Engineer: The surface our minibinder covers includes an exposed strand, a helix and the neighboring loops of a DUF2922 domain-containing protein from Bacillaceae.

The target is: MSTRNLEMRFQNDENRTVTVRVPNPREDVTAEEISTVMDDILTHNVLSGTAHTIHTKVGARIVSRDIEDIAIP

The starting binder is: MKYVIYVLSFSSAPEAHFYDEVDSIEEAIEIVKELAKKYGDEDVWVILVPYDKEEDPLTFTAYTPKTLLKLLKEELEKEKENQ

This is the structural model for those sequences.
């Protein structure tokens, strides 16, 4: 079984990475689309609650996971 | 519990924006139903951000409106069983 997750990564005031995960993104999503969404997330700053402002785009990646089940006699 | 509803769009006009704020899972369900009708399930992802937690989370998962609706209904059923 294979799954894909888009991870949009940011850094907050405590130098911790904050990640927004999007399971099963569009196969043809572009870096420019992703960057625009990340810019809006920074501008609106709604993910940080009251204590930890995110301020920097660290990057984005697609993380794929494959699982092969092994039968045990 | 209080939640902010944040919407991500990866369409030809990509954006992320604040949509609404709710005070309960029941209210969240009603808003997410509206999002599912308005946007369908293809180009929009929704983050439900809890607002009154003691600590800020470092990871947020965005779900399509129909998936989020299913998860919220399951959570509401668990609360009723624990009532």

How do they meet?

Analyst: Every structure and binding effect here is predicted, and none is measured. Binder Leu58, Phe60 and Ala62 pair their backbones with target Thr19 and Arg21. Binder Phe10 sits among hydrophobic target residues, including Val29, Ile34 and Val37, while binder Tyr6 lies against target His44 and Val46.

Engineer: What does the candidate L8E/A16R/D56P/L58Y do?

Analyst: It is expected to hurt greatly, so the starting design stays. The binder adopts a different pose. Its Leu8 lies against target Val37 and Ile41, whereas Glu8 pairs with target Arg9 and Arg61, and binder Arg16 finds target Glu7. Binder Pro56 and Tyr58 both bond to target Arg21. The new charges may disfavor the original site, though no mutation is isolated.

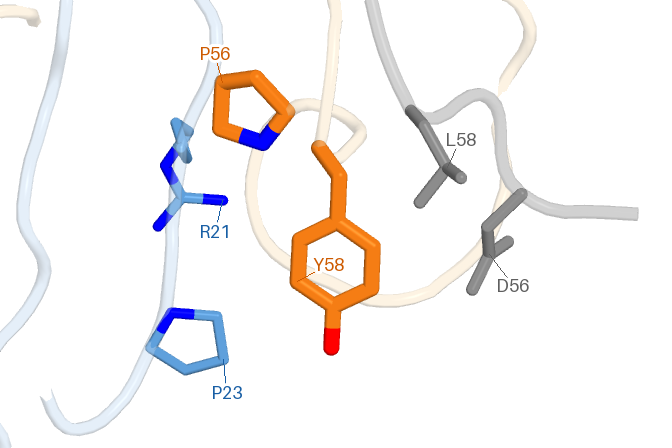
L58Y and D56P near target Arg21 and Pro23, with the old binder laid onto the new pose, old side chains gray, new ones orange and target residues blue. The close-ups each come from a single predicted structure, whose polar contacts are dashed; only those that persist from model to model count as bonds in the text.

Engineer: What about Y6S/I31V?

Analyst: It is superior by the score and becomes the best design so far. Binder Ser6 gives up tyrosine's contact with target His44, but still touches target Val46 and adds a hydrogen bond to its backbone. Binder residue 31 has no lasting target contact, so position 6 seems the likelier cause.

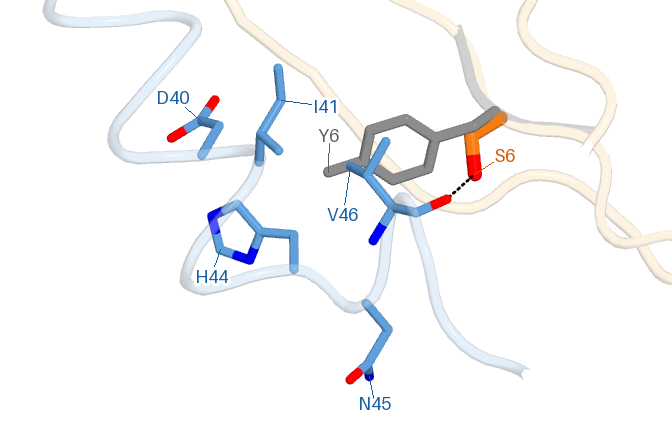
Y6S beside target His44, Asn45 and Val46.

Engineer: And H17V/F18L?

Analyst: It is about level by the score and is not kept. Binder residue 17 only grazes the target either way. Binder Leu18 loosens the contact Phe18 makes with target Asn45, which suggests that contact matters little.

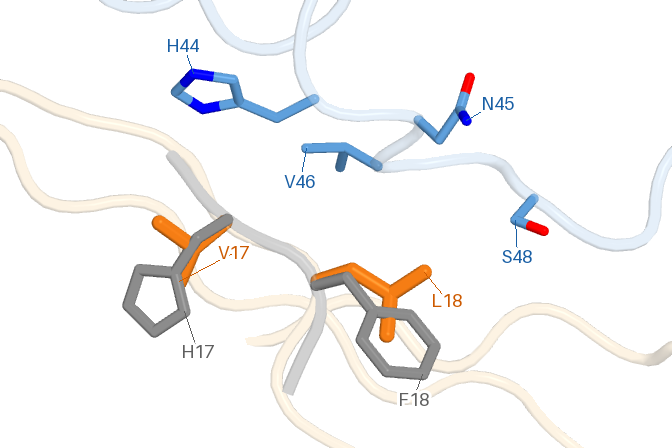
F18L and H17V near target His44, Asn45, Val46 and Ser48.

Engineer: How does E15L/F60Q fare?

Analyst: This pair is expected to hurt and is dropped. Binder Leu15 removes a negative charge near target Asp40. Binder Gln60 keeps the strand pairing but loses phenylalanine's packing against target Val18, Leu47 and Thr50, and the pose shifts. A polar amide probably suits that largely hydrophobic patch poorly.

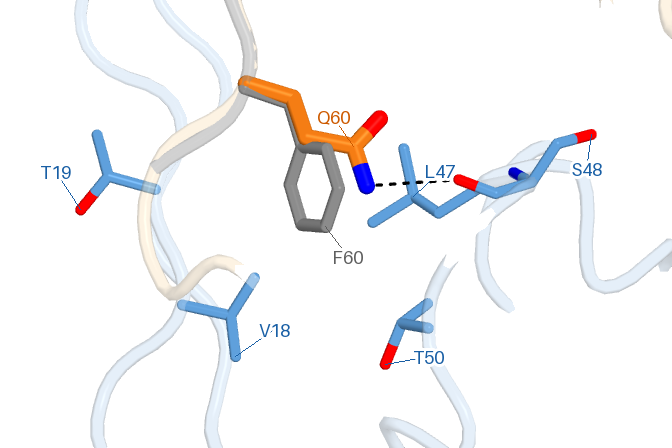
F60Q among target Val18, Thr19, Leu47, Ser48 and Thr50.

Engineer: What happens with S6Y/F10L/L58P?

Analyst: It is inferior by the score, so nothing carries forward. Binder Tyr6 regains target His44 but loses serine's bond to the Val46 backbone. Binder Leu10 no longer reaches target Leu6 and Met8, and binder Pro58 loses contact with target Arg16. Any of these could contribute.

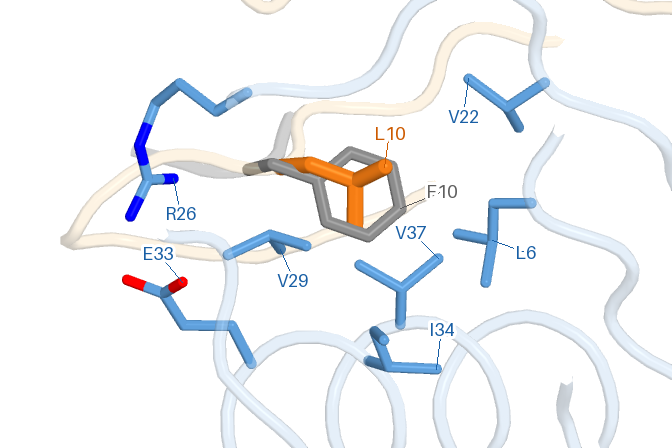
F10L amid target Leu6, Val22, Val29, Ile34 and Val37.

Engineer: And W45F/P57S/L58D?

Analyst: These are expected to help, and all three join the best design so far. Binder Asp58 forms a salt bridge with target Arg16, where leucine only rests against it, and keeps the backbone bond to target Thr19. Binder Phe45 holds target Val22 but lets go of Pro25, while binder residue 57 makes no stable contact. The charge pairing is a plausible contributor, though it is not isolated.

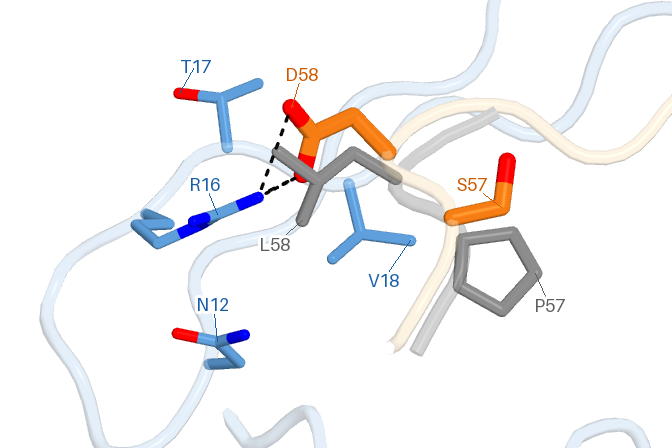
L58D and P57S near target Arg16, Thr17 and Val18.

Engineer: What comes of V4L/Y51H/D52S?

Analyst: By the score it is inferior, and it is set aside. Binder Leu4 gains contact with target Ser48 and Gly49, binder His51 still touches Gly49, and binder Ser52 adds backbone bonds to that loop. Elsewhere, binder Phe18 loses target His44 and Asn45, and binder Val49 loses target Leu47. Those losses may outweigh the gains.

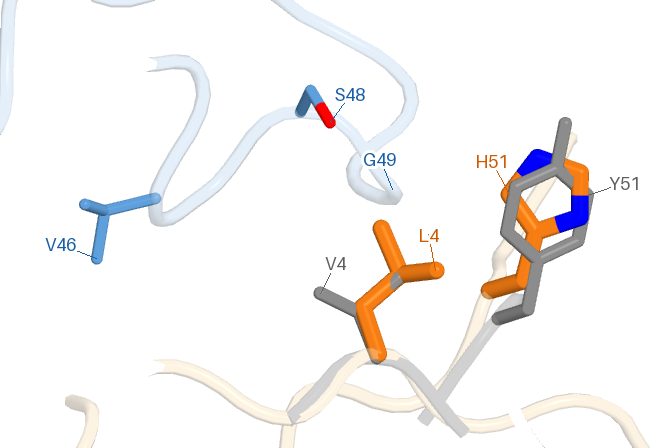
V4L and Y51H beside target Val46, Ser48 and Gly49.

Engineer: How about S6Y/D58V?

Analyst: It is expected to hurt badly and is discarded. Binder Val58 touches target Arg16 and Val18 but cannot form a salt bridge, and binder Tyr6 again loses the bond to target Val46. Binder Asp56 also ends up near target Glu14, a like charge. Either mutation may be responsible.

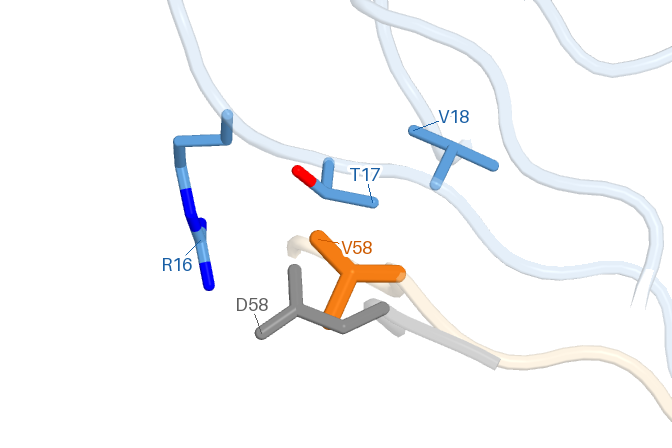
D58V next to target Arg16, Thr17 and Val18.

Engineer: What does S6W/A16I/Y51Q/E55I do?

Analyst: This candidate is superior by the score and becomes the best design so far. Binder Ile16 keeps alanine's backbone bonds and adds packing against target Ile41 and Val46. Binder Trp6 covers target His44 and Val46. Binder Ile55, unlike the glutamate, settles on target Thr50 and pairs its backbone with Ala51, while binder Gln51 eases off target Gly49. Added hydrophobic contact probably helps, but the credit belongs to the set.

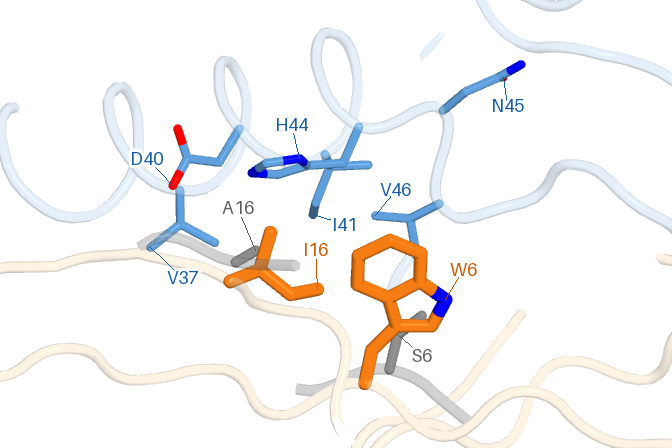
A16I and S6W against target Asp40, Ile41, His44 and Val46.

Engineer: And D52G/D56K/T67I?

Analyst: It is expected to make little difference and is not adopted. Binder Gly52 keeps the backbone bond to target Gly49, and binder residue 67 stays out of contact. Lys56 removes one binder salt bridge to target Arg16, and the one from binder Asp58 goes too. Those bridges therefore seem dispensable in this design.

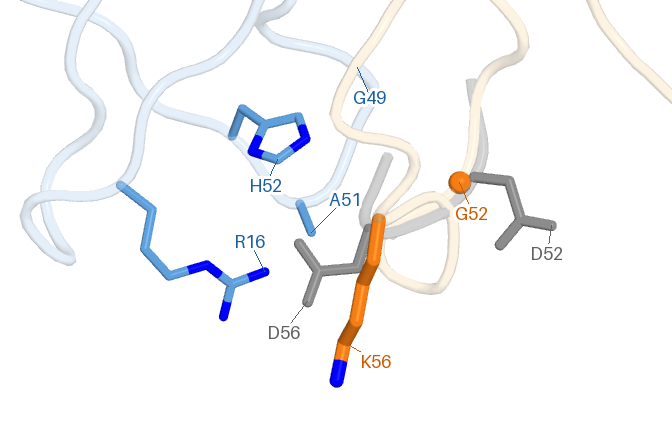
D52G and D56K near target Arg16, Gly49, Ala51 and His52.

Engineer: What about F10L/H17F?

Analyst: The result is roughly a tie by the score, so the best design so far stands. Binder Leu10 covers less than phenylalanine but keeps target Val29, Val37 and the backbone bond to Arg26. Binder residue 17 has no regular partner either way. Leucine thus appears tolerable at position 10 here.

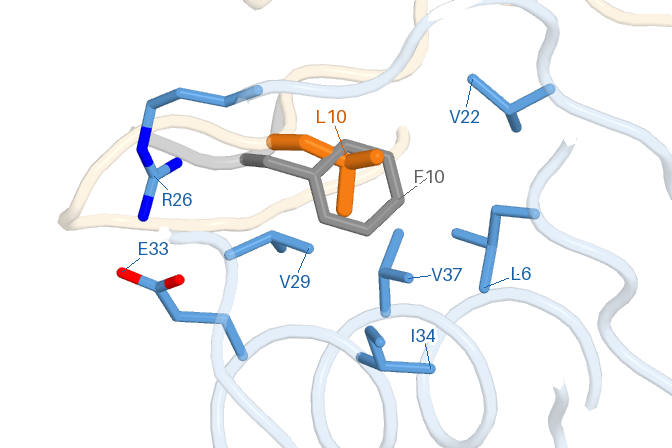
F10L with target Arg26, Val29, Ile34 and Val37.

Engineer: How does E15Q/P50S/F60W/A62W do?

Analyst: It is expected to hurt and is left behind. Binder Trp62 gains target Val20, Val22 and Val46, and binder Gln15 removes the like charge near target Asp40. However, binder Trp60 loses target Val18, and binder Ser50 loses proline's contact with target Thr50. Two bulky rings may fit the paired strand less well.

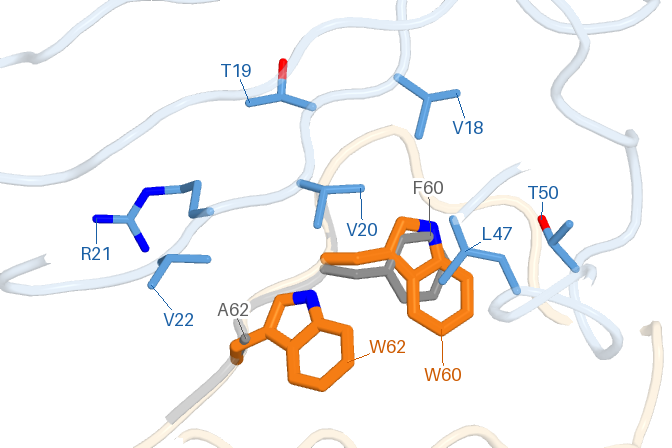
F60W and A62W along target Val18 to Val22, with Leu47 and Thr50.

Engineer: And V49Q/Q51L/I55M?

Analyst: It is far inferior by the score and is not kept. Binder Met55 loses isoleucine's hold on target Thr50 and Ala51, and binder Pro50 and Asp52 also release that loop, which binder Leu51 only brushes. Binder Gln49 still meets target Leu47, but with a polar side chain. Loosening the loop is a likely cost.

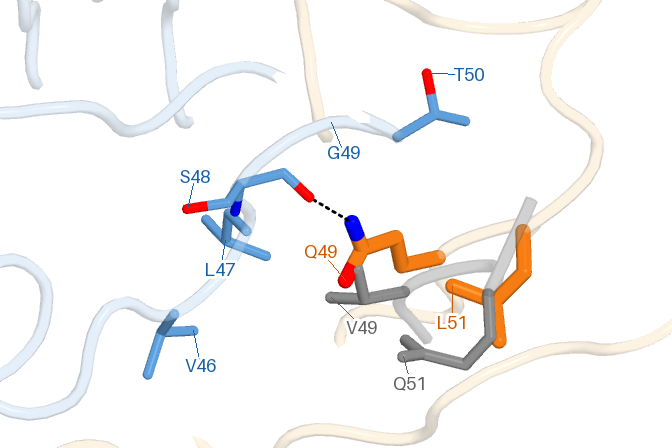
V49Q and Q51L beside target Leu47, Gly49 and Thr50.

Engineer: What happens with W6V/F45Y/Q51Y/I55Y?

Analyst: These mutations are expected to hurt considerably, and none is retained. Binder Val6 keeps target Val46 but loses His44, and binder Tyr55 only skims target Thr50 and Ala51. Contacts at binder positions 45 and 51 hardly change, which points tentatively to positions 6 and 55.

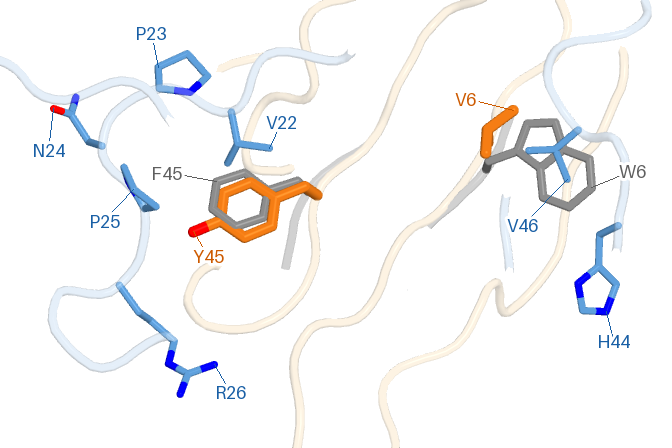
F45Y and W6V with target Val22, His44 and Val46.

Engineer: How about S9L/I16Y/D52I/K53M?

Analyst: By the score it is much inferior, so it is dropped. Binder Ile52 and Met53 lose the hydrogen bonds to the backbone of target Gly49 and Thr50. Binder Tyr16 still lies on the target helix, and binder residue 9 remains marginal. Again the lost loop contacts look like the better explanation.

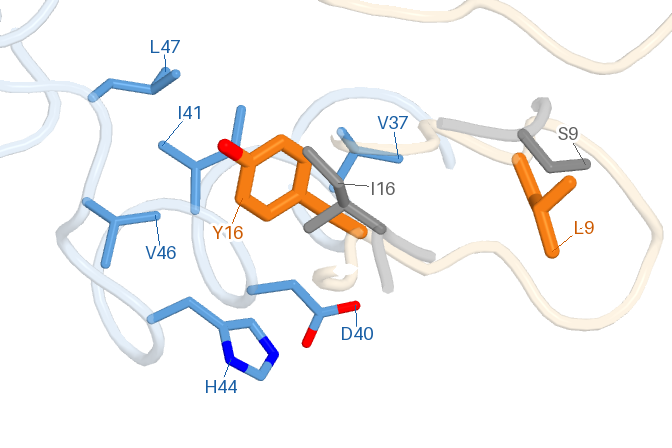
I16Y and S9L near target Val37, Asp40, Ile41, His44 and Leu47.

Engineer: What does F45L/P50A/K53R do?

Analyst: It is expected to hurt severely and is not carried forward. Binder Leu45 still touches target Val22, but binder Ala50 loses target Thr50. Binder Arg53 keeps lysine's charge yet loses its bond to the Thr50 backbone, and binder Asp52 releases target Gly49. This suggests that the loop needs a particular fit, beyond charge alone.

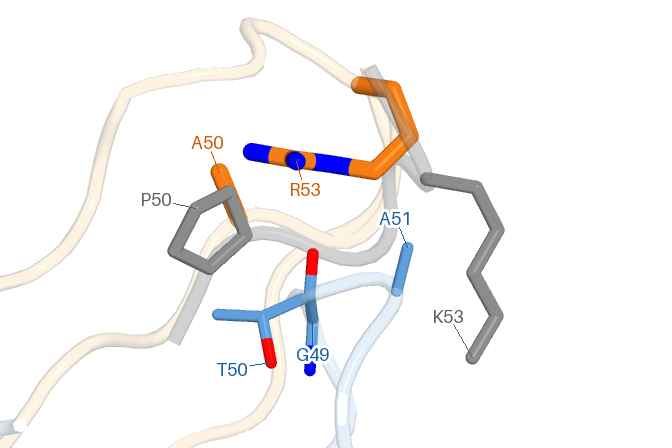
K53R and P50A beside target Gly49, Thr50 and Ala51.

Engineer: Which design is best overall?

Analyst: The one carrying Y6W/A16I/I31V/W45F/Y51Q/E55I/P57S/L58D. It is far superior to the start by the score, and its interface is predicted with confidence.

Its sequence is: MKYVIWVLSFSSAPEIHFYDEVDSIEEAIEVVKELAKKYGDEDVFVILVPQDKEIDSDTFTAYTPKTLLKLLKEELEKEKENQ

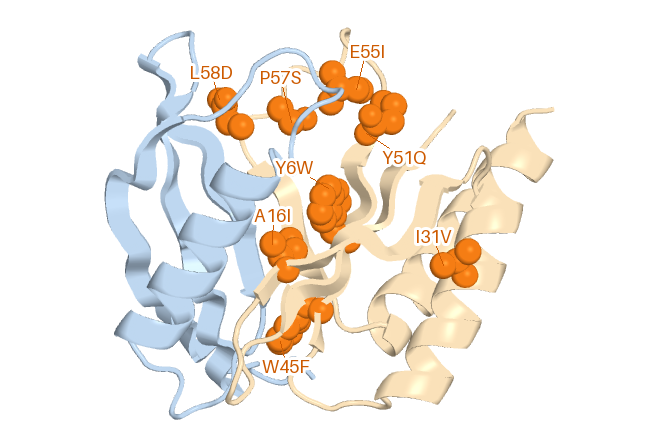
The final complex, with the target pale blue, the binder pale orange and side chains that differ from the start as orange spheres.

Engineer: So what does this target want from a binder?

Analyst: The predictions favor backbone pairing from binder positions 58, 60 and 62 to target Thr19 and Arg21, with binder Phe60 covering target Val18 and Leu47. Around the target helix they favor hydrophobic binder side chains: Leu8, phenylalanine or leucine at 10, and Ile16 together with Trp6. Aspartate at binder position 58 suits target Arg16, although the salt bridge appears expendable.

They also favor a close hold on target Gly49 to Ala51 through binder Pro50, Lys53, Ile55 and the backbone of residue 52. The things to avoid are charges at binder positions 8 and 16, glutamine or tryptophan at 60, and replacements that release most of that loop. Since every candidate combines mutations, each preference for a single position remains an inference.